The target is a bacterial 5'-deoxynucleotidase.

Target sequence: MDMNNIAKYLYEIGQLKRVKRSGWWMAGITDPESVAEHTFRTAILGYVLASLDGADPAKTAMMCLFHDTGEARINDLHRVSKRYINVGRDEERAITEQVDRLPQEIAANILSFFDDYEGRRSPEGILARDADLLECIVQAREYQVQGYPDTQDWITNCYAGLQTDVAKNLAEACLHTEPKEWWQGLKIK

Starting minibinder sequence: LEELLRQMEEVEQQYKALLMKINAEHPGATPENPAKDLAEADKAYMKALVDRHHELMARYFEALANQ

Computed backbone of the complex, before any changes:
């Protein structure tokens, strides 16, 4: 009912366009993609993977879309740092506080997508997790052809985490397709 | 509020520099396969940066809520 609270939520979500995927700094990439950019393609992949696997594509895409929105509050620094130190941040708390002012049904649905994703409780949750890893593989491949060879470690590690056959099959296709093939052969002269 | 955003950006640049240093000193380290021998001084600095950033973010959102 309160449109002002929804507007505040939308402006907060917009901050994801400036939150950098900090893990890419470990590959020497100085101006990496934002969380918003990562999340967008992850949601597309979730839709595609679920469609191919016979699961619910809309549900899977929504899980992908909302799984990182809490990073507007806590940034992306915790993901690398938690491997070395105790960061003391709770991503579940961040997204809960973030949606608290939304209409109750909307907030509950967003939290349900987040909970399913985090727990991998459904086929859609498993596929959404695979979409997240697969987006990382695709991004790492794009960086690799731009001259960042350390991103091979990202490809290797993310591939090892894939659970579904559909995601593994698509990952193989992505790794055997050059990133520029979609427009190669166009007459540029 | 502008000052808080500026301070947060400053911490983010320091954190970026730290991760790029780790990349140079520990080739092969990734978020999924962290450097095994990261110096205690680097871990302490990382914690200080993350804690500071968290404090600034919390103050920023508290200030927005009180508008």
């Amino acid at each position: 009912m309160d449109m002002n609270n929804i507007a505040k939520y939308l402006y907060e979500i917009g901050q994801l366009k400036r939150v950098k995927r900090s893990g890419w700094w470990m590959a020497g990439i100085t101006d990496p993609e934002s969380v918003a950019e990562h999340t967008f393609r992850t949601a597309i992949l979730g839709y595609v993977l679920a469609s191919l696997d016979g699961a619910d594509p809309a549900k899977t895409a929504m899980m992908c879309l909302f799984h990182d929105t809490g990073e507007a509050r806590i940034n992306d620094l915790h993901r690398v740092s938690k491997r070395y130190i105790n960061v003391g941040r709770d991503e579940e708390r961040a997204i809960t506080e973030q949606v608290d002012r939304l209409p109750q049904e909307i907030a509950a649905n967003i939290l349900s997508f987040f909970d399913d994703y985090e727990g991998r409780r459904s086929p859609e949750g498993i596929l959404a997790r695979d979409a997240d890893l697969l987006e990382c593989i695709v991004q790492a491949r794009e960086y690799q052809v731009q001259g960042y060879p350390d991103t091979q470690d990202w490809i290797t590690n993310c591939y090892a985490g894939l659970q579904t056959d559909v995601a593994k099959n698509l990952a193989e296709a992505c790794l055997h397709t050059e990133p520029k093939e979609w427009w190669q052969g166009l007459k540029i002269k | 509020l502008e000052e808080l955003l500026r301070q947060m950006e400053e911490v983010e640049q320091q954190y970026k520099a730290l991760l790029m240093k780790i990349n140079a000193e520990h080739p092969g380290a990734t978020p999924e396969n962290p450097a095994k021998d990261l110096a205690e001084a680097d871990k302490a600095y990382m914690k200080a940066l993350v804690d500071r950033h968290h404090e600034l973010m919390a103050r920023y959102f508290e200030a927005l809520a009180n508008q």

All structures and effects on binding here are computed predictions, not laboratory measurements.

Problem: Tell me plainly whether G28D/L38A is predicted to help or harm binding.

Solution: It harms predicted binding severely. In the baseline, the starting binder, loop residue G28 grazes target D153, and L38 rests against target Y84. The variant has no reliable bound structure. Aspartate may repel D153 or strain the loop, while alanine probably cannot reach the tyrosine ring. Either swap could be responsible.

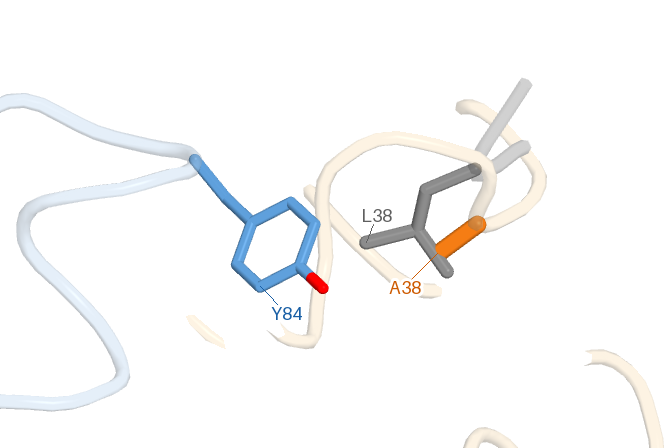
L38A near target Y84, with the variant overlaid on the earlier pose, the old side chain gray, the new one orange and target residues blue. These views use one predicted model apiece and draw its polar contacts as dashes; the description keeps to bonds found in a majority of the models.

Problem: Is predicted binding lost with L19N?

Solution: Yes, it declines. L19, on the binder's first helix, nestles against target W25, M26 and V80, whereas the asparagine variant cannot be placed with confidence. This patch is hydrophobic, so a polar amide likely gives up close packing without finding hydrogen-bond partners in return.

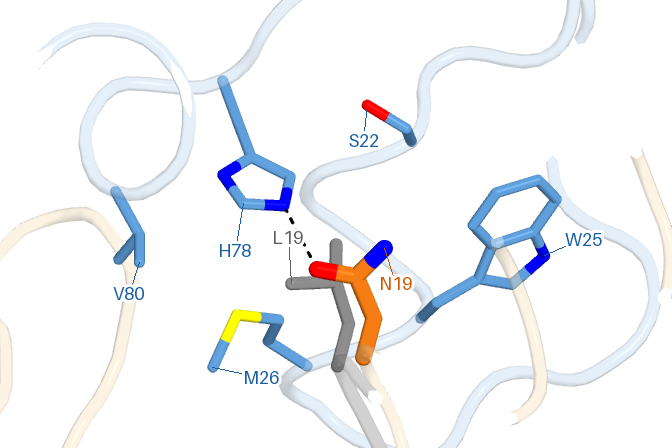
L19N with target S22, W25, M26, H78 and V80.

Problem: Is modelled binding enhanced by K16Y/K47L?

Solution: No, it is diminished, and the pose becomes uncertain. On the first helix, K16 lies against target W25 and T30 and hydrogen-bonds to that threonine's backbone. On the second, K47 touches target I85 and bonds to the backbone of N86. Lysine offers a flexible hydrocarbon stem with a charged tip, which neither replacement reproduces, but the two effects cannot be separated.

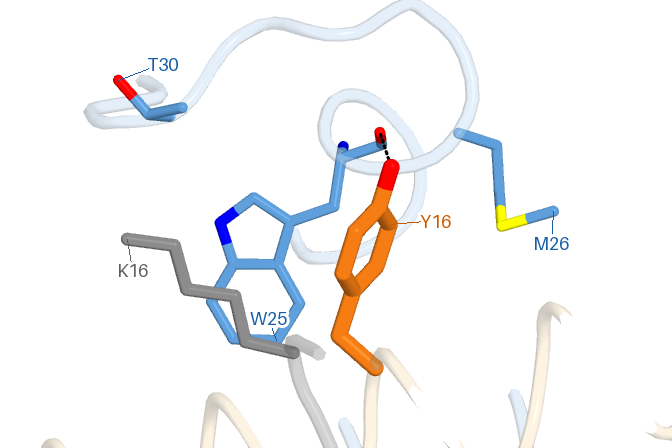
K16Y with target W25, M26 and T30.

Problem: For V50Q/A65G, in which direction does predicted binding move?

Solution: Neither way, appreciably. V50, on the second helix, only brushes target S81, I85 and V87. The longer glutamine reaches target L77 and S81 and hydrogen-bonds to the serine, while position 65 makes no lasting contact before or after. Losses elsewhere, including binder H54's hydrogen bond to target R89, may offset the gain. The baseline stands.

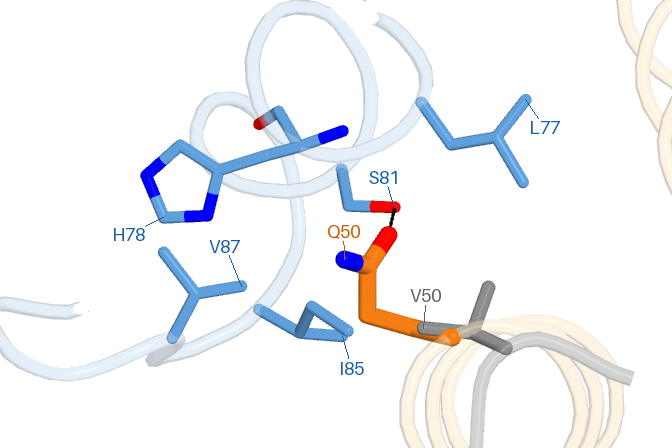
V50Q with target L77, H78, S81, I85 and V87.

Problem: Would M46V/F61Q be expected to help or hurt the interaction?

Solution: Hurt, according to the prediction. Both positions are on the second helix, where M46 fits against target S81, Y84 and I85, and F61 against target E12 and R73. No dependable pose emerges for the variant. Valine is shorter and less suited to a helix, and glutamine lacks the aromatic face, so either could loosen the packing.

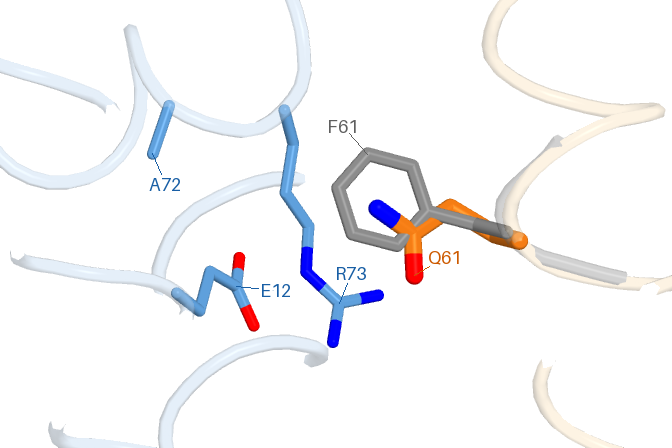
F61Q overlaid on the earlier pose, with target E12, A72 and R73.

Problem: Tell me plainly whether A35R/M57F helps or harms computed binding.

Solution: Neither, really. In the binder's loop, A35 touches target Y84 and makes a backbone hydrogen bond to it, but arginine only skims that residue. On the second helix, M57 contacts target R73, while phenylalanine spreads across A72 through N75. The broader ring may compensate for the weaker loop contact, and the baseline is unchanged.

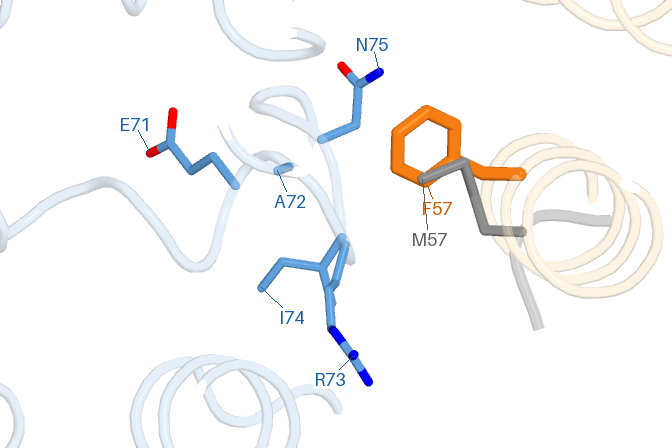
M57F with target E71, A72, R73, I74 and N75.

Problem: Does K16V/A29E cost the binder any predicted binding?

Solution: Yes, a great deal, and no credible pose remains. Valine cannot match K16's reach or its hydrogen bond to the backbone of target T30. Loop residue A29 sits lightly against target M26, Y84 and W154, largely nonpolar surroundings that may disfavor glutamate's charge. Their separate shares of the damage are unknown.

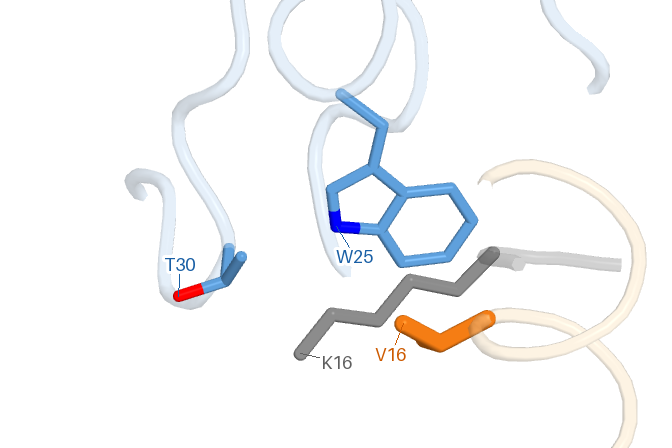
K16V with target W25 and T30.

Problem: Is predicted binding enhanced by K16M?

Solution: No, it is diminished, with the binder's placement left in doubt. Methionine is long and flexible enough that it might still cover target W25, but it lacks the amino group that can bond to the backbone of target T30. This lone swap suggests that lysine's charged tip matters in this baseline, consistent with the tyrosine and valine designs.

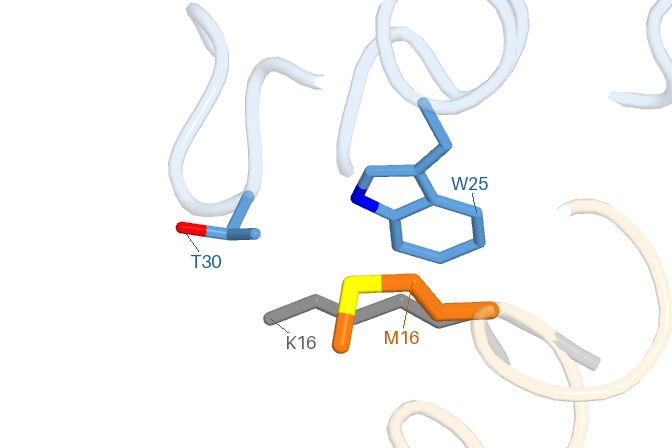
K16M with target W25 and T30.

Problem: For E32V/K43E, indicate the direction of any change in modelled binding.

Solution: There is no real change. Loop residue E32 touches target N157 and makes a backbone hydrogen bond to target R83; valine loses that bond but contacts both D153 and N157. On the second helix, K43 leans on target Y84, while glutamate only grazes Y84 and I85. Neither original charge appears essential, and the baseline stays.

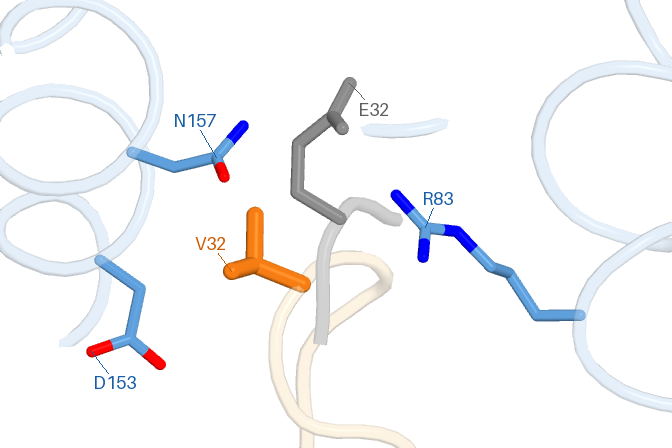
E32V with target R83, D153 and N157.

Problem: Would E12V/M46Q help or hurt the predicted interaction?

Solution: It hurts badly in the prediction, which finds no trustworthy pose. Valine cannot supply the hydrogen bond from binder E12, on the first helix, to target N75. Glutamine has roughly M46's length but brings a polar end to target Y84 and I85. Both replacements of M46 accompany declines, hinting that a long nonpolar chain suits it, though neither is tested alone.

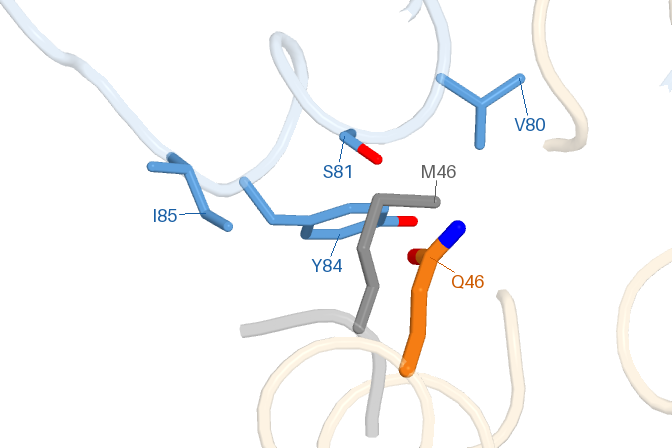
M46Q with target V80, S81, Y84 and I85.

Problem: Tell me plainly whether K16Q/L19M is predicted to help or harm binding.

Solution: It harms predicted binding greatly, leaving the pose unresolved. Both original residues press on target W25, and L19 also meets M26 and V80. Glutamine can donate a hydrogen bond but is shorter than lysine and uncharged; methionine is hydrophobic but lacks leucine's branching. Charge and shape may both matter, though this design isolates neither.

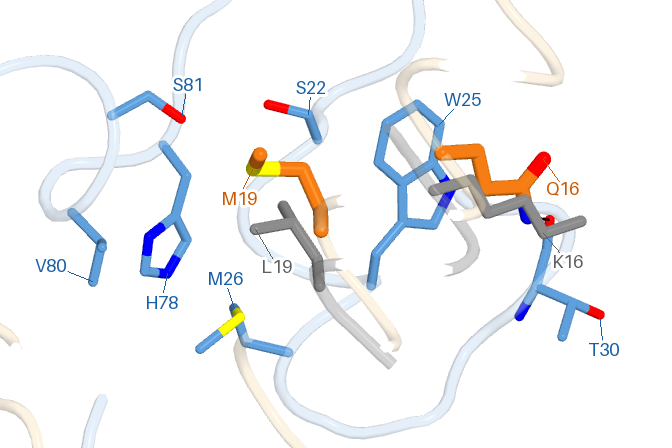
K16Q/L19M with target S22, W25, M26, T30, H78, V80 and S81.

Problem: Is predicted binding lost with A29I/H54Q?

Solution: No, it is gained. Like alanine, I29 only brushes target M26 and Y84. On the second helix, H54's packing and hydrogen bond with target R89 give way to a bond from Q54 to the backbone of target G88. Binder E12 and M20 now meet target W25, and binder I22 meets M26, although some contacts with target N75 and R83 disappear. Closer hydrophobic packing may explain the gain, but neither swap can claim it alone. Both enter the baseline.

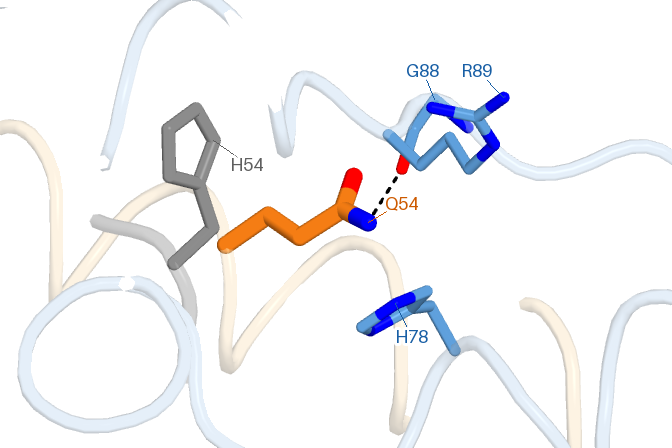
H54Q with target H78, G88 and R89.

Problem: Is computed binding enhanced by N23K?

Solution: Yes, it is enhanced. N23, on the first helix, touches target M26 and G28 and hydrogen-bonds to D150 and the M26 backbone. Lysine gives up those bonds, lies along M26 and D150, and forms a salt bridge with target D153. A long, positive side chain plausibly suits this spot, where a hydrophobic patch borders acidic residues. N23K joins the baseline.

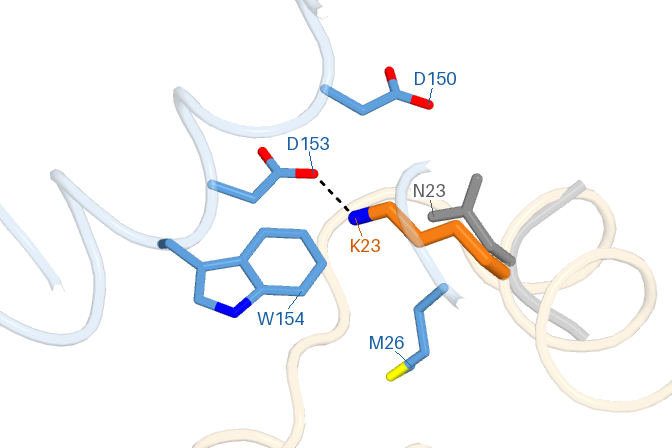
N23K with target M26, D150, D153 and W154, with the old binder overlaid on the new pose.

Problem: For Y15F, which way does predicted binding shift?

Solution: It stays about level. Y15, on the first helix, sits against target W25 and L77 and hydrogen-bonds to S81 and the L77 backbone. Phenylalanine keeps the packing without those bonds, suggesting that the ring does most of the work. The baseline retains tyrosine.

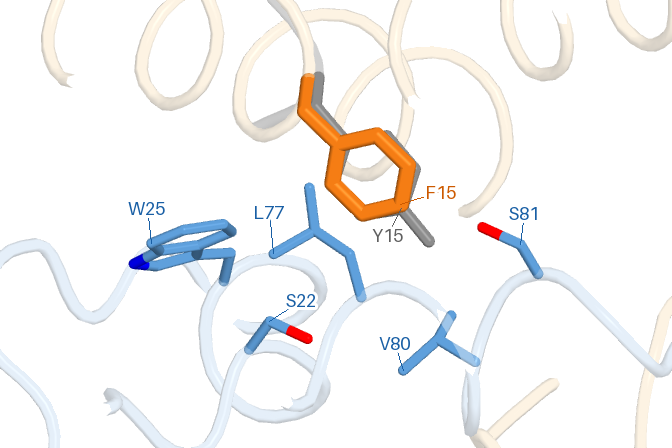
Y15F with target S22, W25, L77, V80 and S81.

Problem: Would I29R/P34V be expected to help or hurt the interaction?

Solution: Hurt, by a large predicted margin. In the binder's loop, I29 now rests on target M26, but arginine finds no stable partner. P34 contacts target R83 and Y84, while valine keeps only Y84. Binder T30 also loses its packing against target D153 and W154. Removing a rigid proline or placing a charge near nonpolar residues could each unsettle the loop.

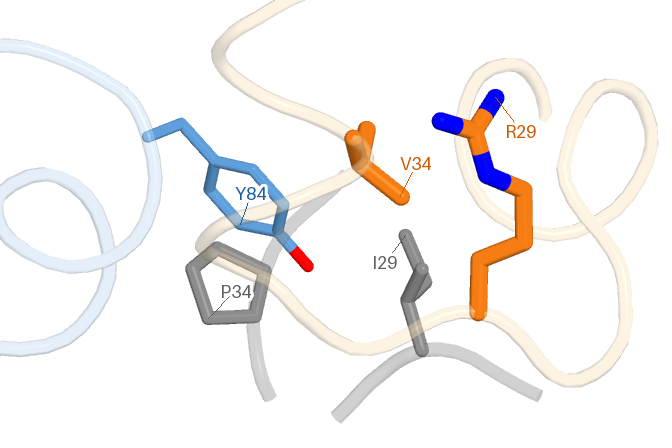
I29R/P34V with target Y84, with the old binder overlaid on the new pose.

Problem: Tell me plainly whether K36E/V50Y helps or harms modelled binding.

Solution: It helps, in the prediction. Loop position 36 has no persistent target contact as either residue. Where V50 only skims the surface, tyrosine lies against target L77, H78, S81, I85 and V87. The large ring probably fills space that valine leaves open and glutamine covers only partly, although a contribution from K36E cannot be excluded. Both swaps are kept.

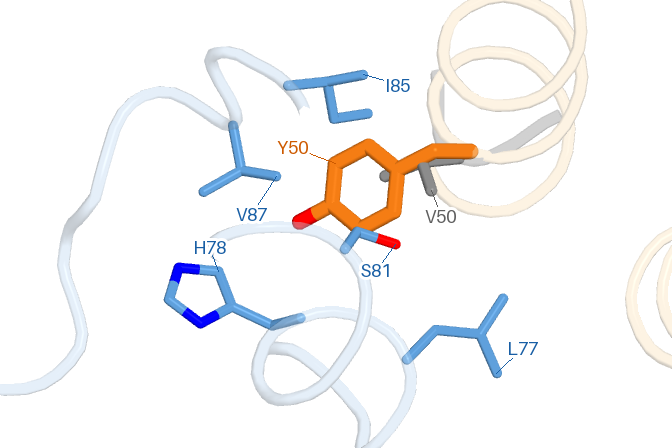
V50Y with target L77, H78, S81, I85 and V87.

The best design overall carries N23K/A29I/K36E/V50Y/H54Q. It is predicted to bind far better than the starting binder, with a confidently modelled interface.

Final sequence: LEELLRQMEEVEQQYKALLMKIKAEHPGITPENPAEDLAEADKAYMKALYDRHQELMARYFEALANQ

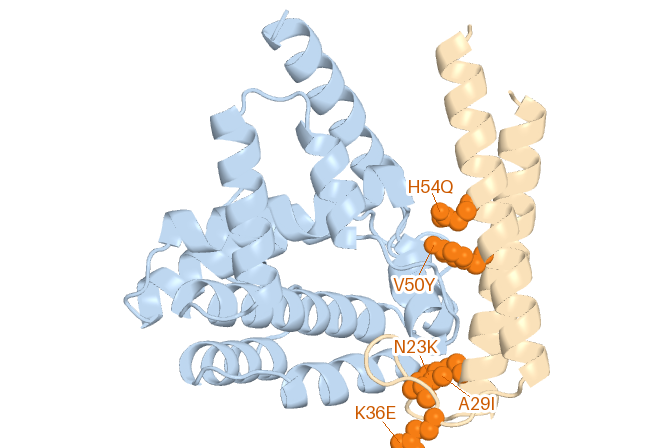
The final complex, with the target pale blue, the binder pale orange and side chains that differ from the start as orange spheres.

On the binder's first helix, the predictions favor an aromatic ring at 15 and leucine at 19 to cover target W25, M26, L77 and V80. They favor lysine at 23, within reach of target D153, and at 16, beside target W25, although K16's early backbone bond is absent from the final structure.

In the loop, binder T30 and P31 cover target W154, while P34, A35 and L38 gather around target Y84. The better-scoring designs keep glycine at 28, a nonpolar residue at 29 and proline at 34. On the second helix, they have methionine at 46 against target Y84 and I85, a large aromatic at 50 spanning target L77 to V87, and glutamine at 54 bonding to the target backbone, finally at I74. These loop and second-helix preferences rest on paired swaps and are less certain.

The predictions argue most directly against asparagine at 19 and methionine at 16, and more tentatively against charges at 28 or 29 and shorter or more polar replacements for L38, M46 and F61. Overall, they favor well-fitted hydrophobic packing with a positive charge at its acidic edge.